# Editing a minibinder against an HU family DNA-binding protein

The target is a bacterial HU family DNA-binding protein.

Target sequence: MAEKKLITKEDLAEQLATTGRMQKGEATKAIEIVFAAIAQGLVDPEYGAVKIAGFGQFVLVERPSRTGVNPSNTDEKIEIPASRAVKFKPSKTLKDLVNGK

Starting binder sequence: SNSIFALLTLAIVASVLLTLAARRLRKAMKSGSGKEVKEAKSAFEKAKNATKLLIKKAEERGAKTLAEDLKENLKDAEELVNS

Co-folded model of the target and the binder:
Amino acid sequence: MAEKKLITKEDLAEQLATTGRMQKGEATKAIEIVFAAIAQGLVDPEYGAVKIAGFGQFVLVERPSRTGVNPSNTDEKIEIPASRAVKFKPSKTLKDLVNGK
Amino acid sequence: SNSIFALLTLAIVASVLLTLAARRLRKAMKSGSGKEVKEAKSAFEKAKNATKLLIKKAEERGAKTLAEDLKENLKDAEELVNS
Repeated sequence: MAEKKLITKEDLAEQLATTGRMQKGEATKAIEIVFAAIAQGLVDPEYGAVKIAGFGQFVLVERPSRTGVNPSNTDEKIEIPASRAVKFKPSKTLKDLVNGK
Repeated sequence: SNSIFALLTLAIVASVLLTLAARRLRKAMKSGSGKEVKEAKSAFEKAKNATKLLIKKAEERGAKTLAEDLKENLKDAEELVNS
């Protein structure tokens, strides 16, 4: 593979419009709604995860605070604050598809 | 193979819409007007029917794992409404 192109939101909207037999404006809106719902579910304290059938699950993962060293002065200990990360766990359907099954 | 990716595209959208419709109906049943409940129930039924159609299509195309995921999504949505 010499070079790979990126699939954009515009490309996804065109695909959805064709597959779903809808106008491109409607498809664009549907895509925006989907990704907004994913973001909202991740930050909503009631949920913190978004599962999408046939695709996978987005999960909010918390990393506790920890003690590290100052890279400029290794004798100094510093507090590394707690943080959050988003992980994606592919479904079996998606894993099979990317492996040609 | 192209049909499996087309089916996955529809399933992704349907899964999100089904979950949103279930949350809307649950909220309406707890605090909404009779009109809000009726509208939310109509939207939820439409989303369920769309998901059921995709289950049939997934089964017809031998996409058993996708069909199972869609069935689980339908079950989860119905349980959410009643929670």

All structures and changes in binding described here are computed, not measured.

## Design 1

The binder edits F5L and R26L are predicted to be roughly affinity-neutral together. In the first helix, L5 rests against target L97 as F5 does, suggesting that this contact needs no aromatic ring. L26 gives up only a glancing contact with target E46. The starting binder remains the current lead.

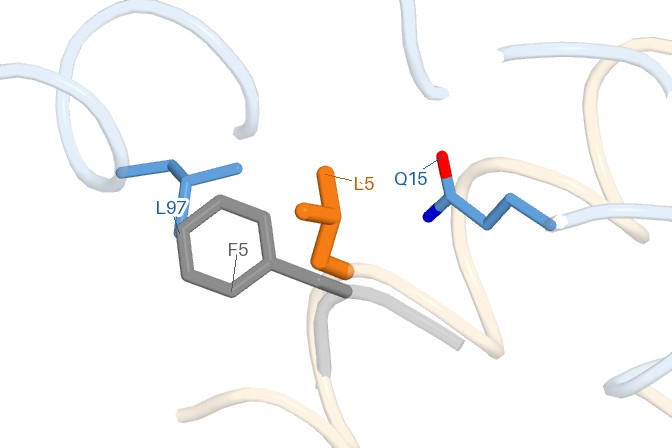
F5L near target Q15 and L97, with the old side chain gray, the new one orange and target residues blue. Only one of the repeated predictions is pictured each time, with dashes for its possible hydrogen bonds; some don't hold up in repeat predictions, and the text doesn't count them.

## Design 2

With T19M and D69E, binding would probably improve. Neither side chain at binder position 19 engages the target steadily. In the third helix, D69 hydrogen-bonds to target T93 and the G54 backbone. The longer E69 keeps these bonds and also reaches the S91 side chain and the backbone of K92 and T93, where a helix begins and can welcome a carboxylate.

Binder L70 also settles against target A53, and binder D76 forms a salt bridge with target K51. The extra reach may explain the gain, though neither edit is tested alone. Both enter the current lead.

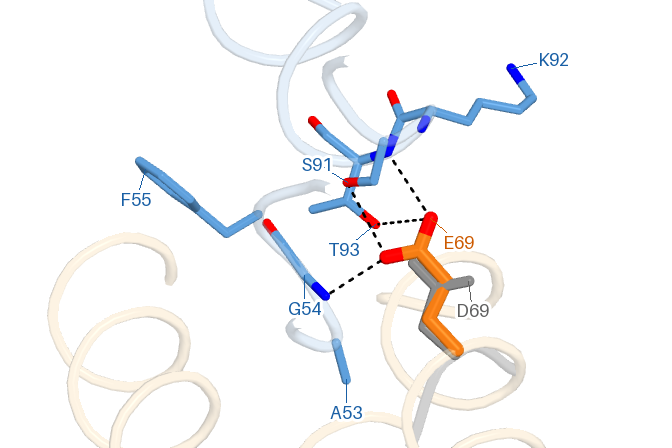
D69E beside target A53, G54, F55 and S91 to T93.

## Design 3

With T65Y and E69S, the binder likely ranks far below the current lead, and no reliable complex emerges. Binder T65 lies against target K92 and T93, where tyrosine may be too bulky. Serine at 69 is probably too short to reproduce the glutamate's hydrogen bonds.

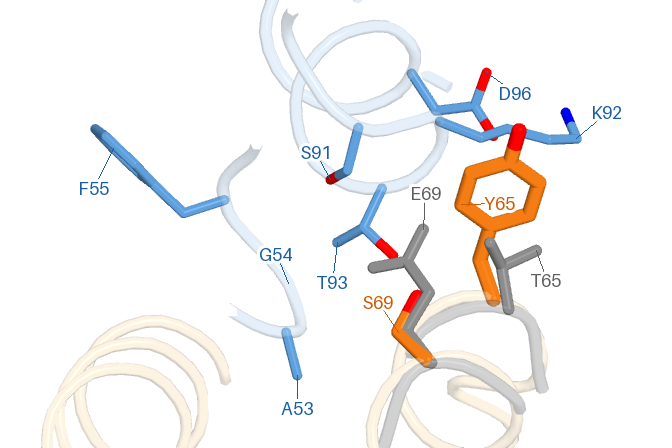
E69S and T65Y laid onto the earlier pose, near target G54, S91 to T93 and D96.

## Design 4

The variant with A11R and D76R may well bind far less tightly than the current lead, and its placement is uncertain. Binder A11 just grazes target A53, perhaps leaving little room for arginine. D76R replaces the acidic partner of target K51 with a like charge, which could repel it.

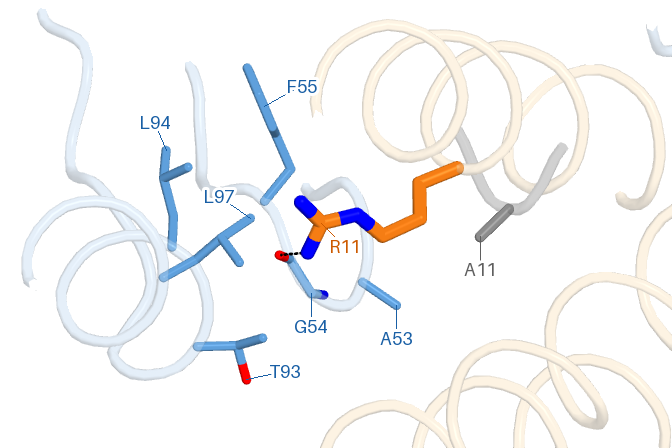
A11R near target A53, G54, F55, T93, L94 and L97.

## Design 5

R23L with L66M is predicted to reduce affinity sharply, leaving no dependable model of the complex. In the current lead, binder R23 leans on target Y47, while binder L66 touches target T93 and hydrogen-bonds to it through the backbone. Arginine's reach or leucine's shape may be needed, but the pair cannot show which.

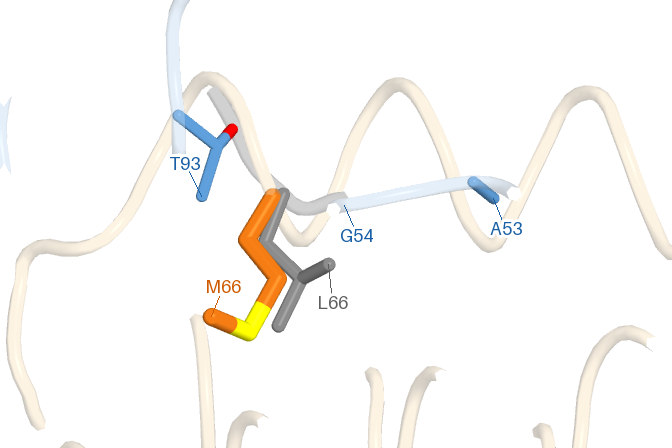
L66M beside target A53, G54 and T93.

## Design 6

If S15E and L80W were made, binding would probably be compromised. Like the serine, binder E15 contacts target I52 and A53 and hydrogen-bonds to the A53 backbone. W80 adds target E46 to the leucine's contact with Y47.

Elsewhere, binder M19 and N73 gain contacts, but binder V16 leaves target I52 and binder E69 loses its bond to target S91. The larger side chains may shift the fit at the expense of established interactions.

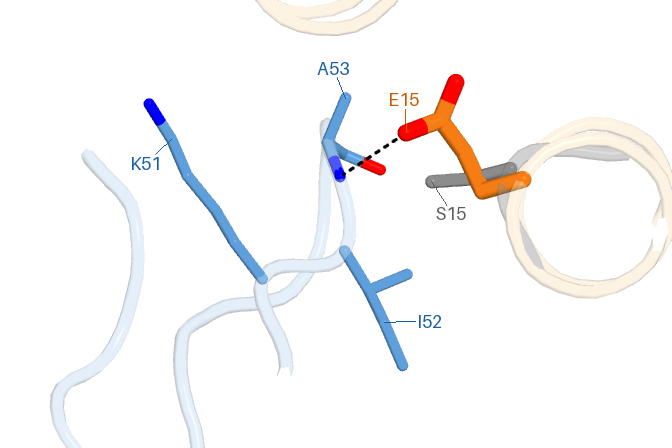
S15E beside target K51, I52 and A53.

## Design 7

With S15A and E69D, the binder likely falls below the current lead. Lacking a hydroxyl, binder A15 loses the hydrogen bond to target A53 and only brushes I52 and A53. The shorter D69 no longer reaches target S91 or K92. Binder I4, L66 and L70 also lose interactions, suggesting a looser fit across both helices.

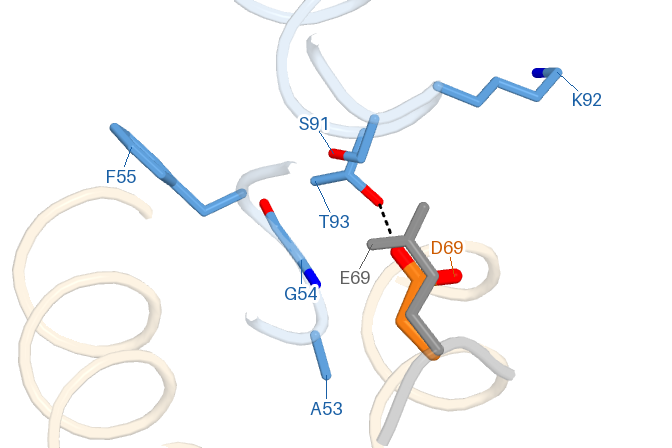
E69D near target A53, G54, F55 and S91 to T93.

## Design 8

Together, L66I and E72M may well make binding much weaker, and the binder cannot be placed with confidence. Isoleucine branches closer to the backbone than leucine, which may disturb the fit against target T93. Methionine cannot replace the salt bridge between binder E72 and target K51.

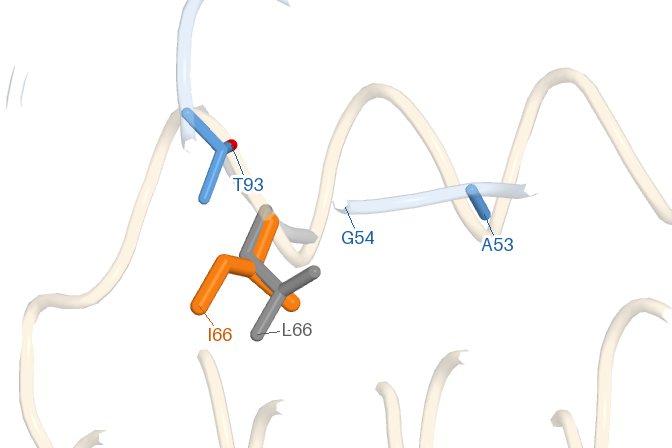
L66I laid onto the earlier pose, beside target A53, G54 and T93.

## Design 9

S15L with R23M is a strongly affinity-reducing change in the prediction, with no trustworthy binding arrangement. Leucine puts nonpolar bulk where binder S15 hydrogen-bonds to the target A53 backbone. Methionine lacks the flat, charged tip of binder R23, which may suit the ring of target Y47.

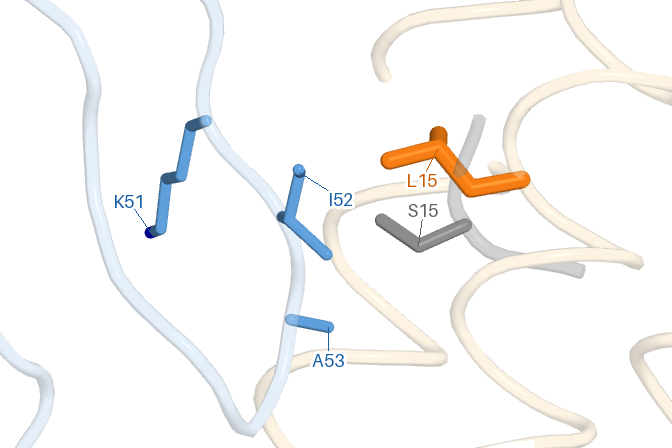
S15L near target K51, I52 and A53.

## Design 10

Making S15P and E69D would probably damage binding severely, and the model finds no convincing orientation. Proline removes the serine hydroxyl that faces target A53 and could kink the binder's first helix. Aspartate again shortens the reach toward target S91 and K92.

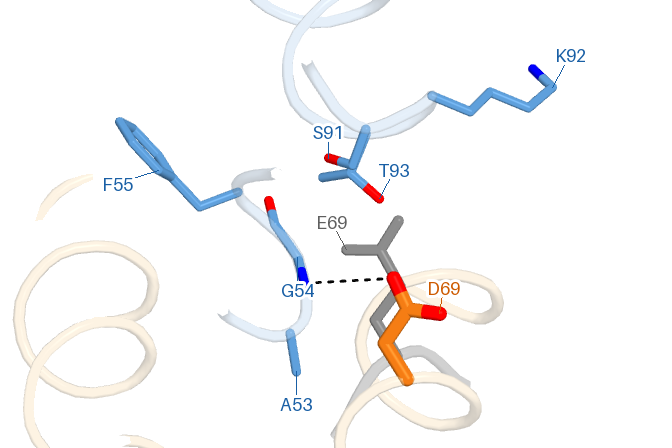
E69D with target A53, G54, F55 and S91 to T93.

## Design 11

Carrying L10F and E69L, the binder likely ranks far beneath the current lead, with its position on the target unresolved. Phenylalanine enlarges a side chain already resting on target T19. Leucine at 69 cannot accept hydrogen bonds, so it may leave polar groups around target G54 and S91 to T93 without a partner.

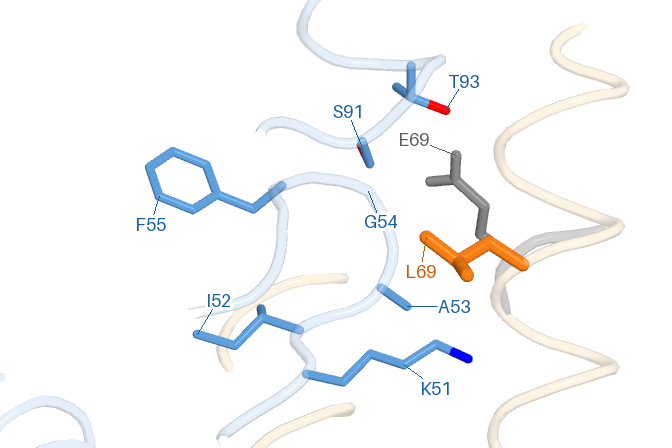
E69L laid onto the earlier pose, near target K51 to F55, S91 and T93.

## Design 12

The I12A and L66V variant may well bind much less tightly than the current lead. Binder I12 nestles against the target strand residues I52 and F55, whereas alanine loses F55 and only skims I52 and A53. V66 still touches target T93, but without the backbone hydrogen bond. Binder I4, S15 and V16 shed contacts too, consistent with an underfilled hydrophobic interface.

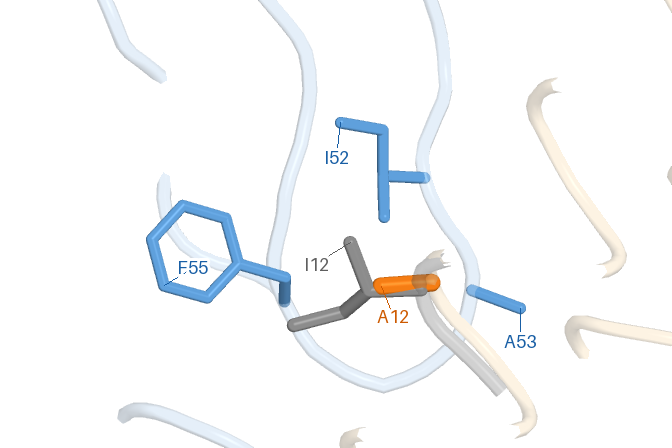
I12A beside target I52, A53 and F55.

## Design 13

I12V with E69D is predicted to be about affinity-neutral, so the current lead stands. Unlike alanine, binder V12 retains the packing against target I52 and F55. D69 keeps its bond to the target G54 backbone but loses those to S91, K92 and T93, and binder L70 leaves target A53.

The contacts do not explain why these losses cost so little. Aspartate can evidently be tolerated, which hints that the position 15 edits matter in designs 7 and 10 and cautions against crediting E69 alone in design 2.

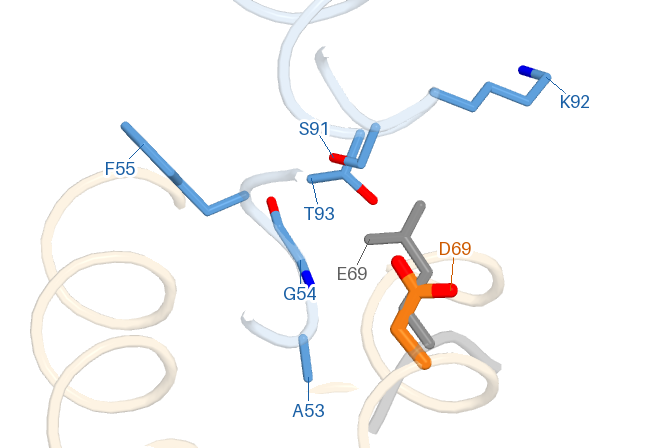
E69D alongside target A53, G54, F55 and S91 to T93.

## Design 14

If T9I and A63Y were made, binding would probably strengthen. Binder T9 rests on target L16, while isoleucine spreads across Q15, L16 and T19 of that helix. Its larger nonpolar surface plausibly suits the patch. Position 63, in a binder loop, makes no lasting target contact with either side chain, though an indirect contribution is possible. Both edits join the current lead.

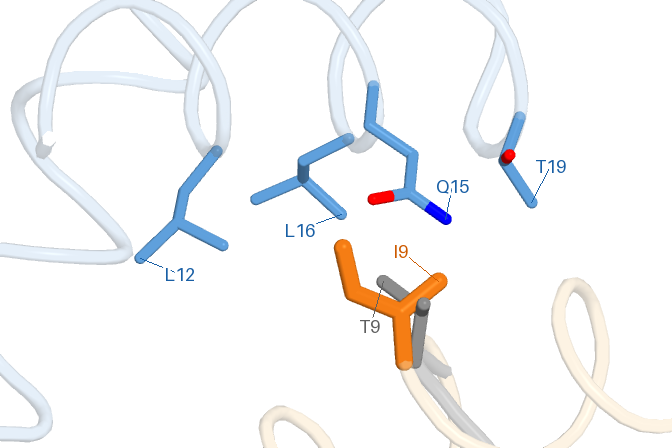
T9I beside target L12, Q15, L16 and T19.

## Design 15

With L17F and N73D, the binder likely ranks above the current lead. Binder L17 scarcely reaches target I33, but the phenylalanine ring lies against both A30 and I33, apparently filling spare hydrophobic space. D73 trades the asparagine's packing on target A53 for faint contact with K51 and A53, and its charge may complement the lysine. Binder M19 now meets target V50. Both edits are carried forward.

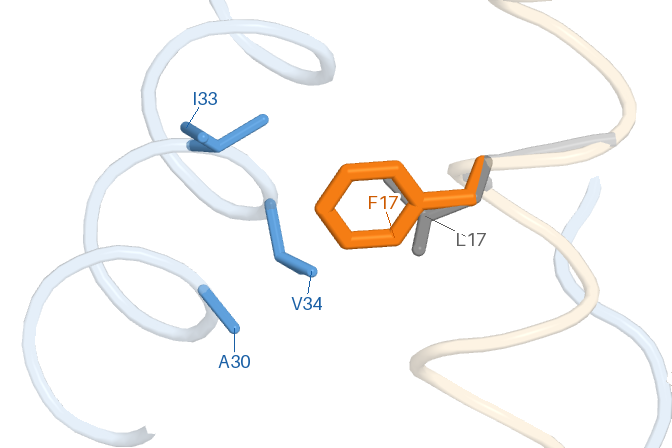
L17F beside target A30, I33 and V34.

## Design 16

A11M and F17V together may well weaken binding greatly relative to the current lead, and no well-defined complex is obtained. Valine is probably too short to cover target A30 and I33. Methionine, like the earlier arginine, may crowd the space between binder position 11 and target A53.

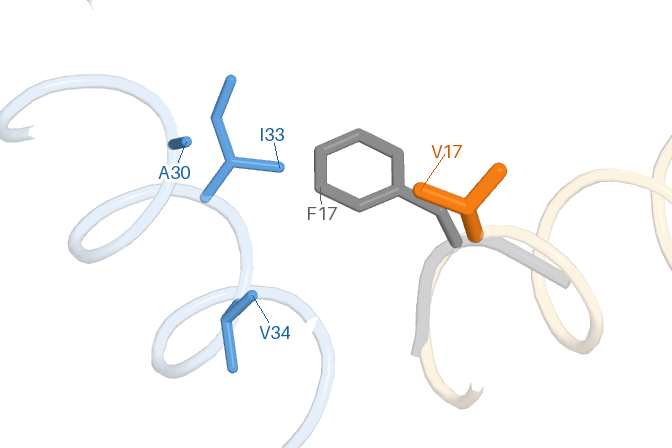
F17V near target A30, I33 and V34.

## Design 17

A6Y with L8F is predicted to lower affinity markedly. Binder Y6 presses on target T19, which alanine only grazes, and F8 extends the leucine's contact with target G54 to F55, L94 and L97. Binder L80 picks up target Y47, but binder I9 loses target Q15 and L16, and binder T65 loses target T93. The rings may gain their contacts by prying neighbors away.

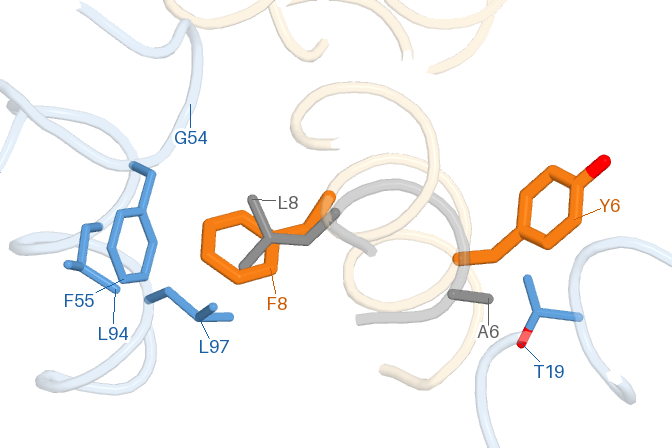
L8F and A6Y near target T19, G54, F55, L94 and L97.

## What the target asks of a binder

The best binder overall is design 15, which carries T9I, L17F, T19M, A63Y, D69E and N73D. It has a confidently modelled interface and is predicted to bind far better than the starting sequence.

Final binder sequence: SNSIFALLILAIVASVFLMLAARRLRKAMKSGSGKEVKEAKSAFEKAKNATKLLIKKAEERGYKTLAEELKEDLKDAEELVNS

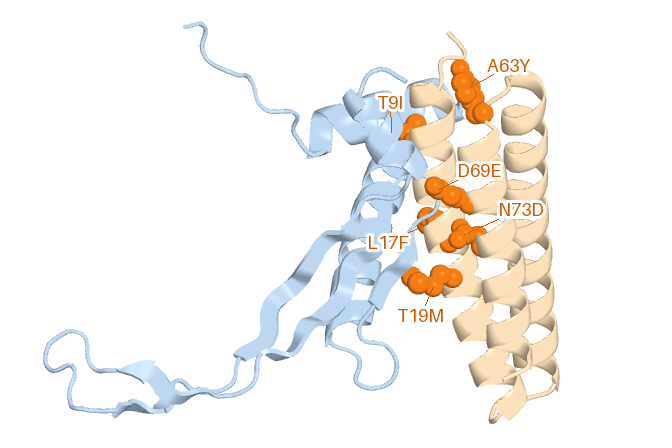
The final complex, with the target pale blue, the binder pale orange and side chains that differ from the start as orange spheres.

Because the edits come in pairs, preferences at single positions are inferences. The predictions favor a nonpolar face on the binder's first helix: isoleucine at 9 against target Q15, L16 and T19, isoleucine or valine at 12 against target I52 and F55, and phenylalanine at 17 against target A30 and I33. They also favor a small residue at 11, serine at 15 for the target A53 backbone, and arginine at 23 beside target Y47.

On the third helix, they favor T65 and L66 against target T93, and an acid at 69, with glutamate reaching furthest toward target S91 to T93. Acids at 72 and 76 pair with target K51.

The changes to avoid are those that accompany predicted losses: removing these acids, shrinking position 12 to alanine or 17 to valine, replacing S15, and adding bulk where the binder already sits close, as at 6, 8, 10, 11 and 65.